The target is a putative gamma-glutamylcyclotransferase from a Gammaproteobacteria bacterium.

Target sequence: MYSVFTYGTLQINEIMQSITGKVFEANYGLLENHARYVIKNKVFPGIIPEPGSIVKGVIYHGIDPISLQYLDAFEDDLYERQTLLIFDKLGNELTAEVYIVNNKYRRLLAGKAWDLDTFRRSHLGPYLASCRRFHNSMSREIHGT

Starting minibinder sequence: SPTLPELLEEYSRLRAELRADFVASDDPGDERSEEFQRIDERIKRVAPEILRARAEEERRRLQ

Backbone model:
Amino acid sequence: MYSVFTYGTLQINEIMQSITGKVFEANYGLLENHARYVIKNKVFPGIIPEPGSIVKGVIYHGIDPISLQYLDAFEDDLYERQTLLIFDKLGNELTAEVYIVNNKYRRLLAGKAWDLDTFRRSHLGPYLASCRRFHNSMSREIHGT
Amino acid sequence: SPTLPELLEEYSRLRAELRADFVASDDPGDERSEEFQRIDERIKRVAPEILRARAEEERRRLQ
């Protein structure tokens, strides 16, 4: 079982559920020494290492290998999944899987802060629809249905 | 100019302060929290100074 730290659209439980088909236990967390930026021409962000910068997010627990397969396919080549240390709302340090912008795509970062509330207000509905289409397509690949 | 030990002590205090604010927060997902942002901005000032001071110290050790 895995823990996954999310800092962008996946912080919204409905999006996590639309991609994986499951609901997971969640808590708030911090990822230190990383910064979150807009990705050019996308409604979703990316993070990169940056000393002193901090990213707030949501840690999901009990992620099974099949659910992680959905997440890996959804994030695709734009991100590289890494195991990093997270500080949680309970005051504990723990490791979690984190999707970091793949170094070969760093030029796509706009140098501008990404805002979850703006995304939620302006893009959530259409984004959920695309996530559901992804899940159905990926479900056919994984389960043959 | 602060020394490397002074910078590390300041960073340690700020990091602890930030973590404490986060744990105590009633709305930890609020990215616009003024107190959290104030502490974060102070950390962003200190962290690059630590990196530069460590690099300078390492260079002196190799001579």

All structures and mutational effects described here are computed predictions, and none has been checked by experiment.

The first variant, P28F, is predicted to be neutral relative to the starting design, which serves as the reference until a variant improves on it. In the binder's loop, P28 rests against target Y28 and K89 and makes a backbone hydrogen bond to target K56. Phenylalanine finds no stable partner, but binder F22 gains a backbone hydrogen bond to target K89, and the salt bridge to target R36 passes from binder E31 to D30. These adjustments may offset the loss. The mutation is not kept.

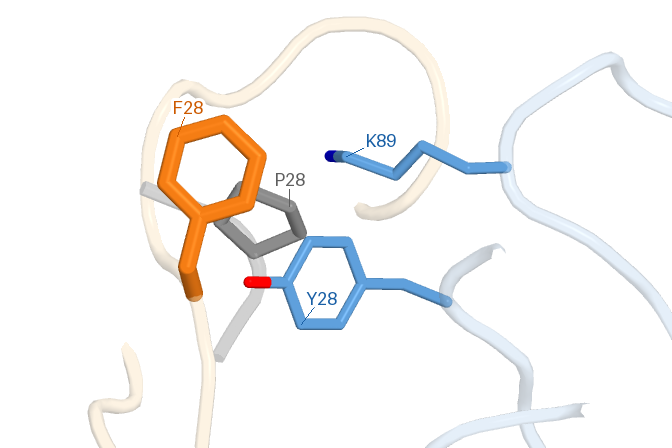
P28F beside target Y28 and K89, with the old side chain in gray, the new one in orange and target residues in blue. In every panel, a dashed line is a polar contact in that particular model; a bond that most other predictions lack is treated as absent in the text.

V23W is predicted to be strongly deleterious. On the binder's first helix, V23 touches target F87 and forms a backbone hydrogen bond to target K89. With tryptophan, the binder cannot be placed reliably on the target, plausibly because the large indole does not fit where valine sits.

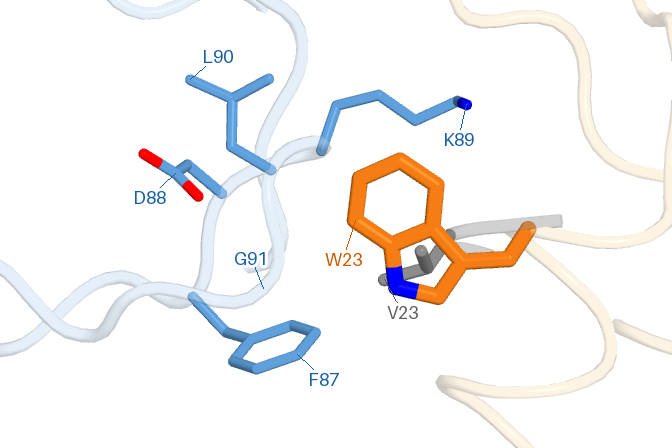
V23W overlaid on the reference pose, with target F87, D88, K89, L90 and G91.

For R19H+F22D, the prediction is also strongly deleterious. Both positions lie on the first helix. Binder R19 forms salt bridges with target E32 and E93 and leans on target F87, while binder F22 nestles among target Y28, G29, L30, F87, D88 and K89. The variant has no dependable binding pose. Histidine is shorter than arginine and mostly uncharged, and aspartate is costly to bury, so either mutation could be responsible.

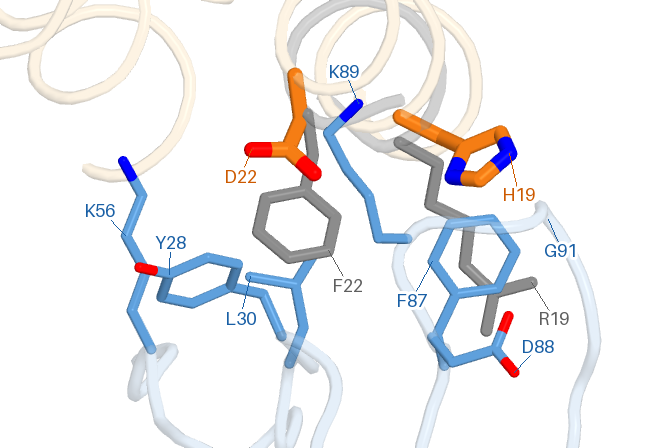
R19H+F22D overlaid on the reference pose, with target residues including Y28, L30, F87 and D88.

F22T alone is predicted to be strongly deleterious, again leaving the complex uncertain. This isolates binder position 22. A small, polar threonine probably cannot cover the surface that the phenyl ring spans between target Y28, L30 and F87.

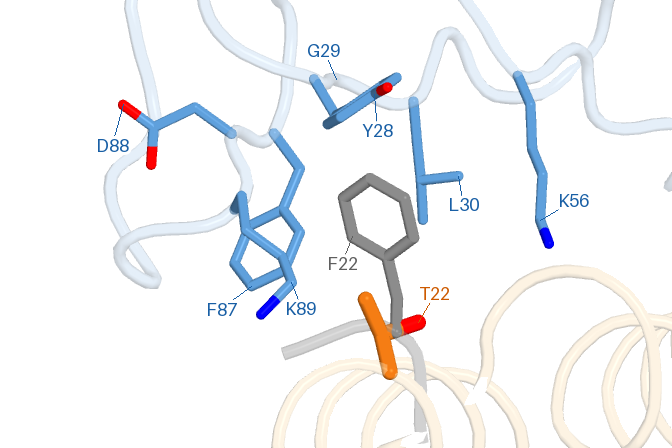
F22T overlaid on the reference pose, with target residues including Y28, L30, F87 and K89.

The predicted effect of L18M is neutral. Either side chain reaches from the first helix to target I54, suggesting that methionine can do the same hydrophobic job. Elsewhere, binder F36 loses contact with target L30, and binder E31 moves away from the like charge of target D115. Leucine stays.

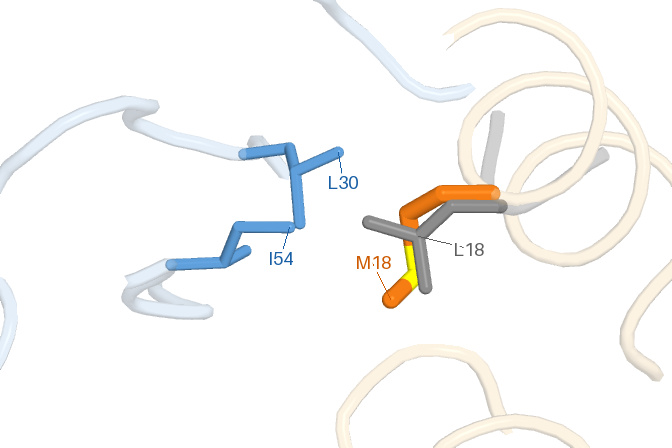
L18M with target L30 and I54.

I43V, on the binder's second helix, is predicted to be deleterious. Valine still lies against target G52, and binder Y11 even gains a hydrogen bond to target N33, so the contacts do not explain the result. Perhaps isoleucine's extra carbon gives a closer fit against glycine, which has no side chain to fill a gap.

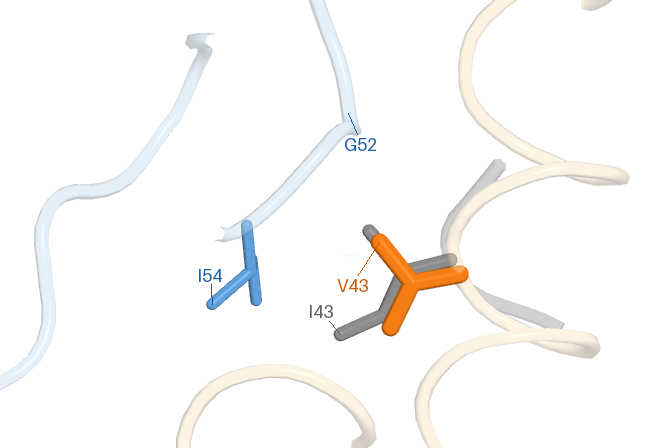
I43V with target G52 and I54.

D40K is predicted to be beneficial. The aspartate, on the second helix, only grazes target G52 and I54, whereas lysine settles against I54. Binder L18 also gains contacts with target L30 and E32, and binder E31 hydrogen-bonds to the backbone of target K56, although binder F36 and K44 lose some packing. The benefit may come from removing a carboxylate beside a hydrophobic residue, from lysine's longer aliphatic chain, or from both. This variant becomes the reference.

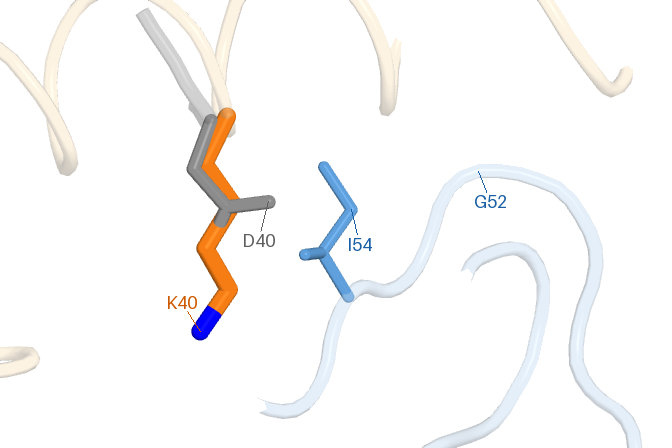
D40K with target G52 and I54.

Against this new reference, F22V+E31A is predicted to be strongly deleterious. It removes both the binder's F22 ring and the loop carboxylate that pairs with target R36, and no reliable pose emerges. The earlier F22T result suggests that losing the ring could be enough, but the share due to E31A is unknown.

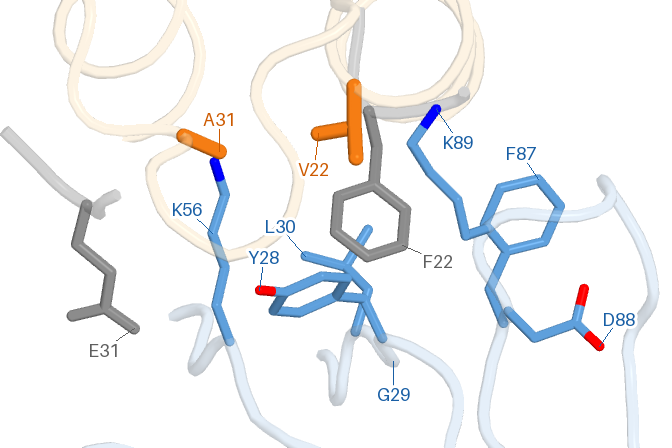
F22V+E31A overlaid on the reference pose, with target residues including Y28, L30, K56 and F87.

R19K+F36L is likewise predicted to be strongly deleterious. Binder K19 keeps the contact with target F87 and the salt bridge to target E93, but lacks arginine's bridge to target E32. On the second helix, L36 touches target I54 and K56, as phenylalanine does. Binder L18 lets go of target E32, and binder E31 loses its hydrogen bond to target K56. The missing salt bridge or the smaller side chain at position 36 could matter, and this variant cannot separate them.

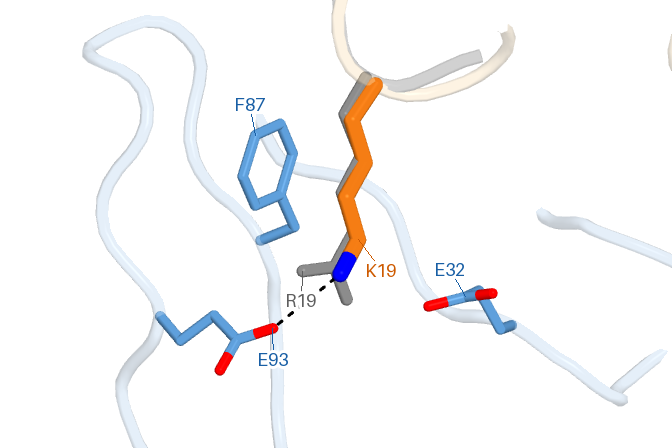
R19K, from R19K+F36L, with target E32, F87 and E93.

The pair R32Y+K40S comes out as neutral in the prediction. Binder R32, in the loop, has no lasting contact, whereas tyrosine lies against target K56 and hydrogen-bonds to its backbone. Meanwhile, serine gives up most of lysine's contact with target I54. A gain and a loss may cancel, or both changes may matter little. Neither is carried forward.

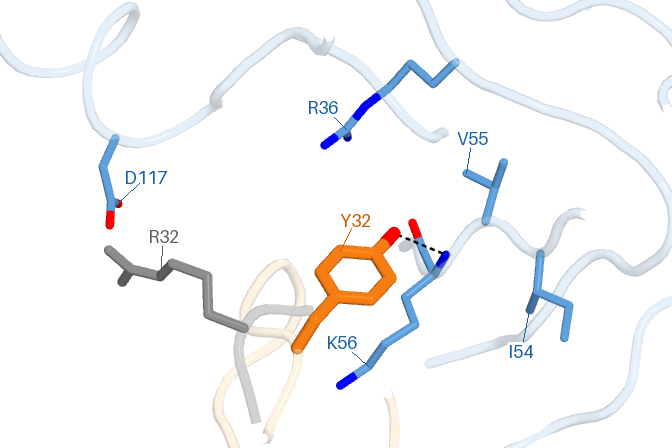
R32Y with target R36, I54, V55, K56 and D117.

K40M is also predicted to be neutral. Methionine preserves the packing against target I54, though the contacts that binder L18 and E31 gain with D40K disappear. A positive charge thus seems unnecessary at position 40, and the results with lysine, methionine and serine are consistent with removal of aspartate being what counts. The reference keeps K40.

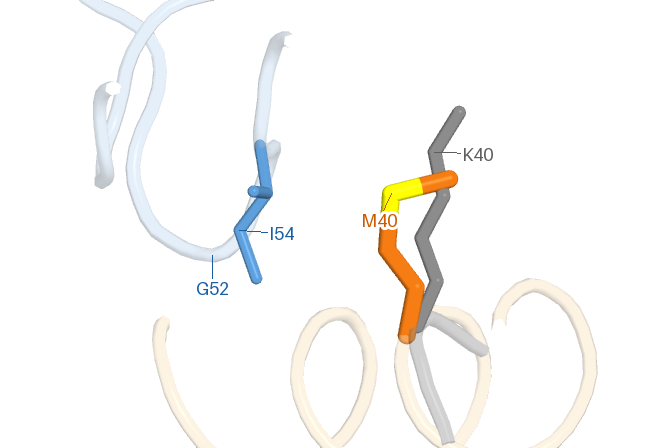
K40M with target G52 and I54.

A deleterious effect is predicted for P28R. The binder's loop loses proline's contacts with target Y28, K89 and K56, and the arginine ends up near target R120. Repulsion between these positive charges may add to the cost of losing proline's packing and backbone rigidity.

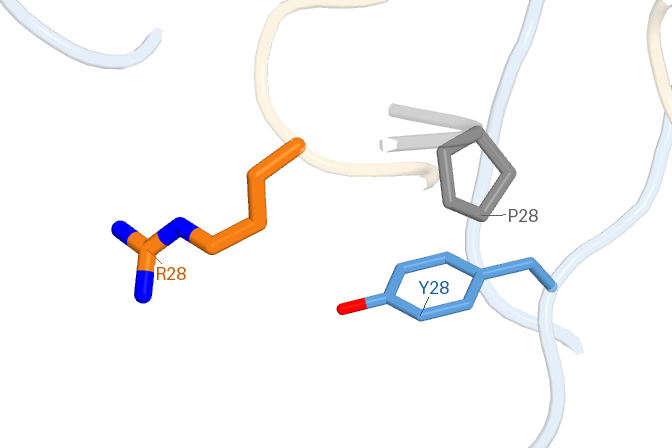
P28R near target Y28, with the reference binder overlaid on the variant's pose.

F22L+E31D is predicted to be strongly deleterious, and the binder has no well-defined placement. Both mutations look conservative, but leucine lacks the broad, flat ring that meets target Y28, L30 and F87, and aspartate has less reach toward target R36 and K56. Every variant lacking binder F22 fares this badly, which points to the ring without clearing E31D.

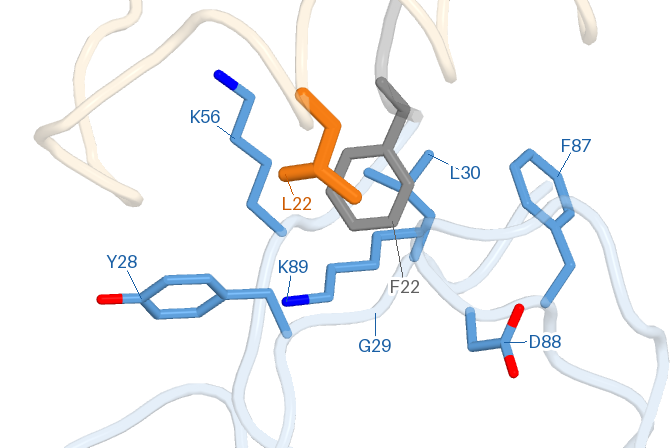
F22L with target residues including Y28, L30, K56 and F87.

R19K+P48L is predicted to be beneficial. As before, binder K19 retains target F87 and E93 but loses the bridge to target E32. On the second helix, P48 only brushes target P51, and leucine makes no persistent contact. One turn away, however, binder K44 gains a hydrogen bond to the backbone of target P51 and packs against target G52, while binder K40 and A47 lose their packing on target I54 and P51, respectively.

Proline cannot donate a helical backbone hydrogen bond, so replacing it may let the helix sit better, although neither mutation is tested alone. The result also suggests that F36L, alone or in combination, accounts for the poor showing of R19K+F36L. Both R19K and P48L join D40K in the reference.

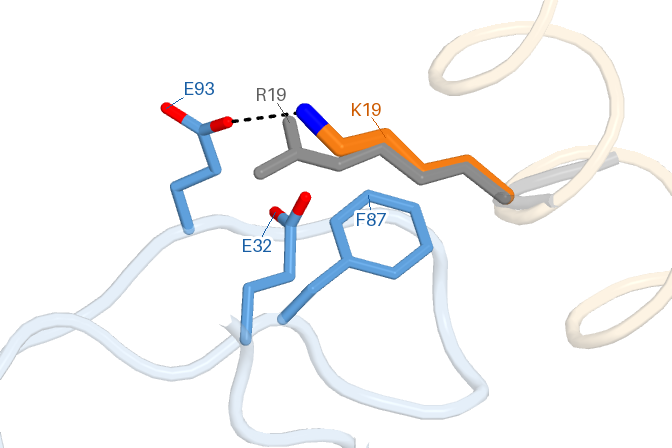
R19K, from R19K+P48L, with target E32, F87 and E93.

For S33E, the predicted effect is neutral. The loop serine has no stable partner, and glutamate only skims target K56, forming no salt bridge despite their opposite charges. Binder K19 picks up a bridge to target E32, while binder E31 loses its hold on target K56, possibly an even trade. Serine is retained.

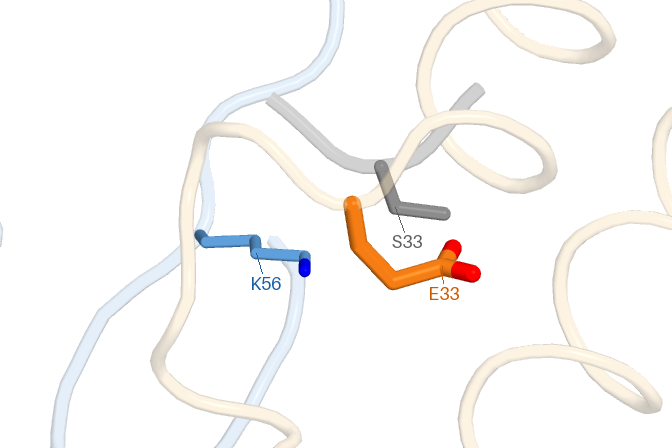
S33E with target K56.

P28F, now made on the updated reference, is predicted to be deleterious. Phenylalanine does reach target Y28 and K89 this time, but proline's backbone hydrogen bond to target K56 is gone, and binder F36 trades target I54 for L30. The same mutation loses that hydrogen bond in the starting design, where it is neutral, so the contacts do not clearly explain the difference. A substitution tolerated in one background needs checking again in another.

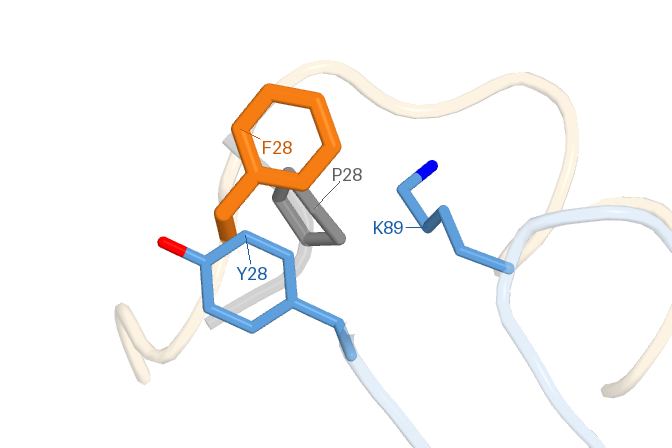
P28F in the updated reference, with target Y28 and K89.

A47S is predicted to be neutral. On the second helix, alanine and serine both make only glancing contact with target P51 and G52, so the added hydroxyl appears to have little to do. The reference is unchanged.

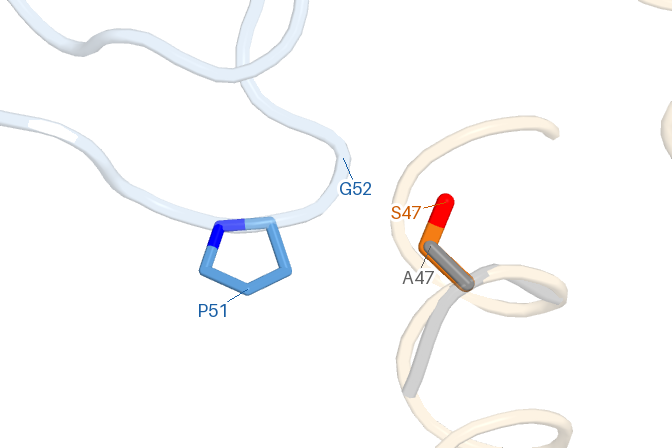
A47S with target P51 and G52.

The best design overall is R19K+D40K+P48L, which is predicted to be a large improvement on the start and has a confidently modelled interface.

Final minibinder sequence: SPTLPELLEEYSRLRAELKADFVASDDPGDERSEEFQRIKERIKRVALEILRARAEEERRRLQ

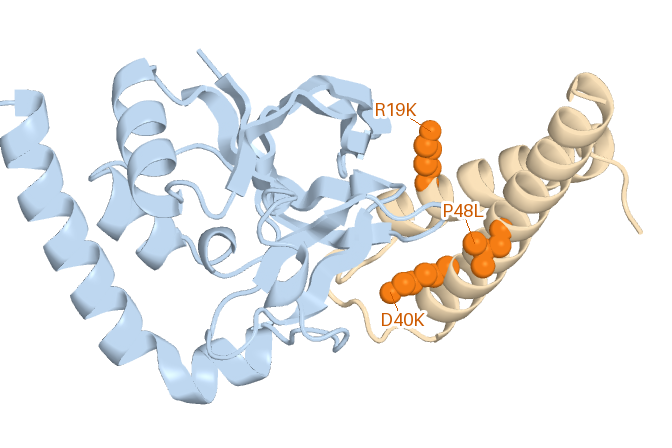
The final complex, with the target in pale blue, the binder in pale orange and the side chains of R19K, D40K and P48L as orange spheres.

Above all, the predictions favor phenylalanine at binder position 22, spread across the target patch around Y28, L30, F87 and K89. The first helix supports it with a compact V23 against target F87, leucine or methionine at position 18 against target I54, and positive side chains at positions 15 and 19 facing target E32 and E93. In the binder's loop, P28 is the preferred residue of those tried, backbone hydrogen bonds reach target K56 and K89, and E31 pairs with target R36, though its own contribution is never isolated.

On the second helix, the favored design places F36 against target I54 and K56, I43 against target G52 and I54, K44 along the target loop from E50 to S53, and L51 on target P51. Lysine or methionine suits position 40, and leucine at 48 is favored in combination with K19. The predictions argue against smaller or polar replacements for binder F22, tryptophan at 23, arginine or phenylalanine at 28, aspartate at 40, valine at 43 and, less certainly, leucine at 36.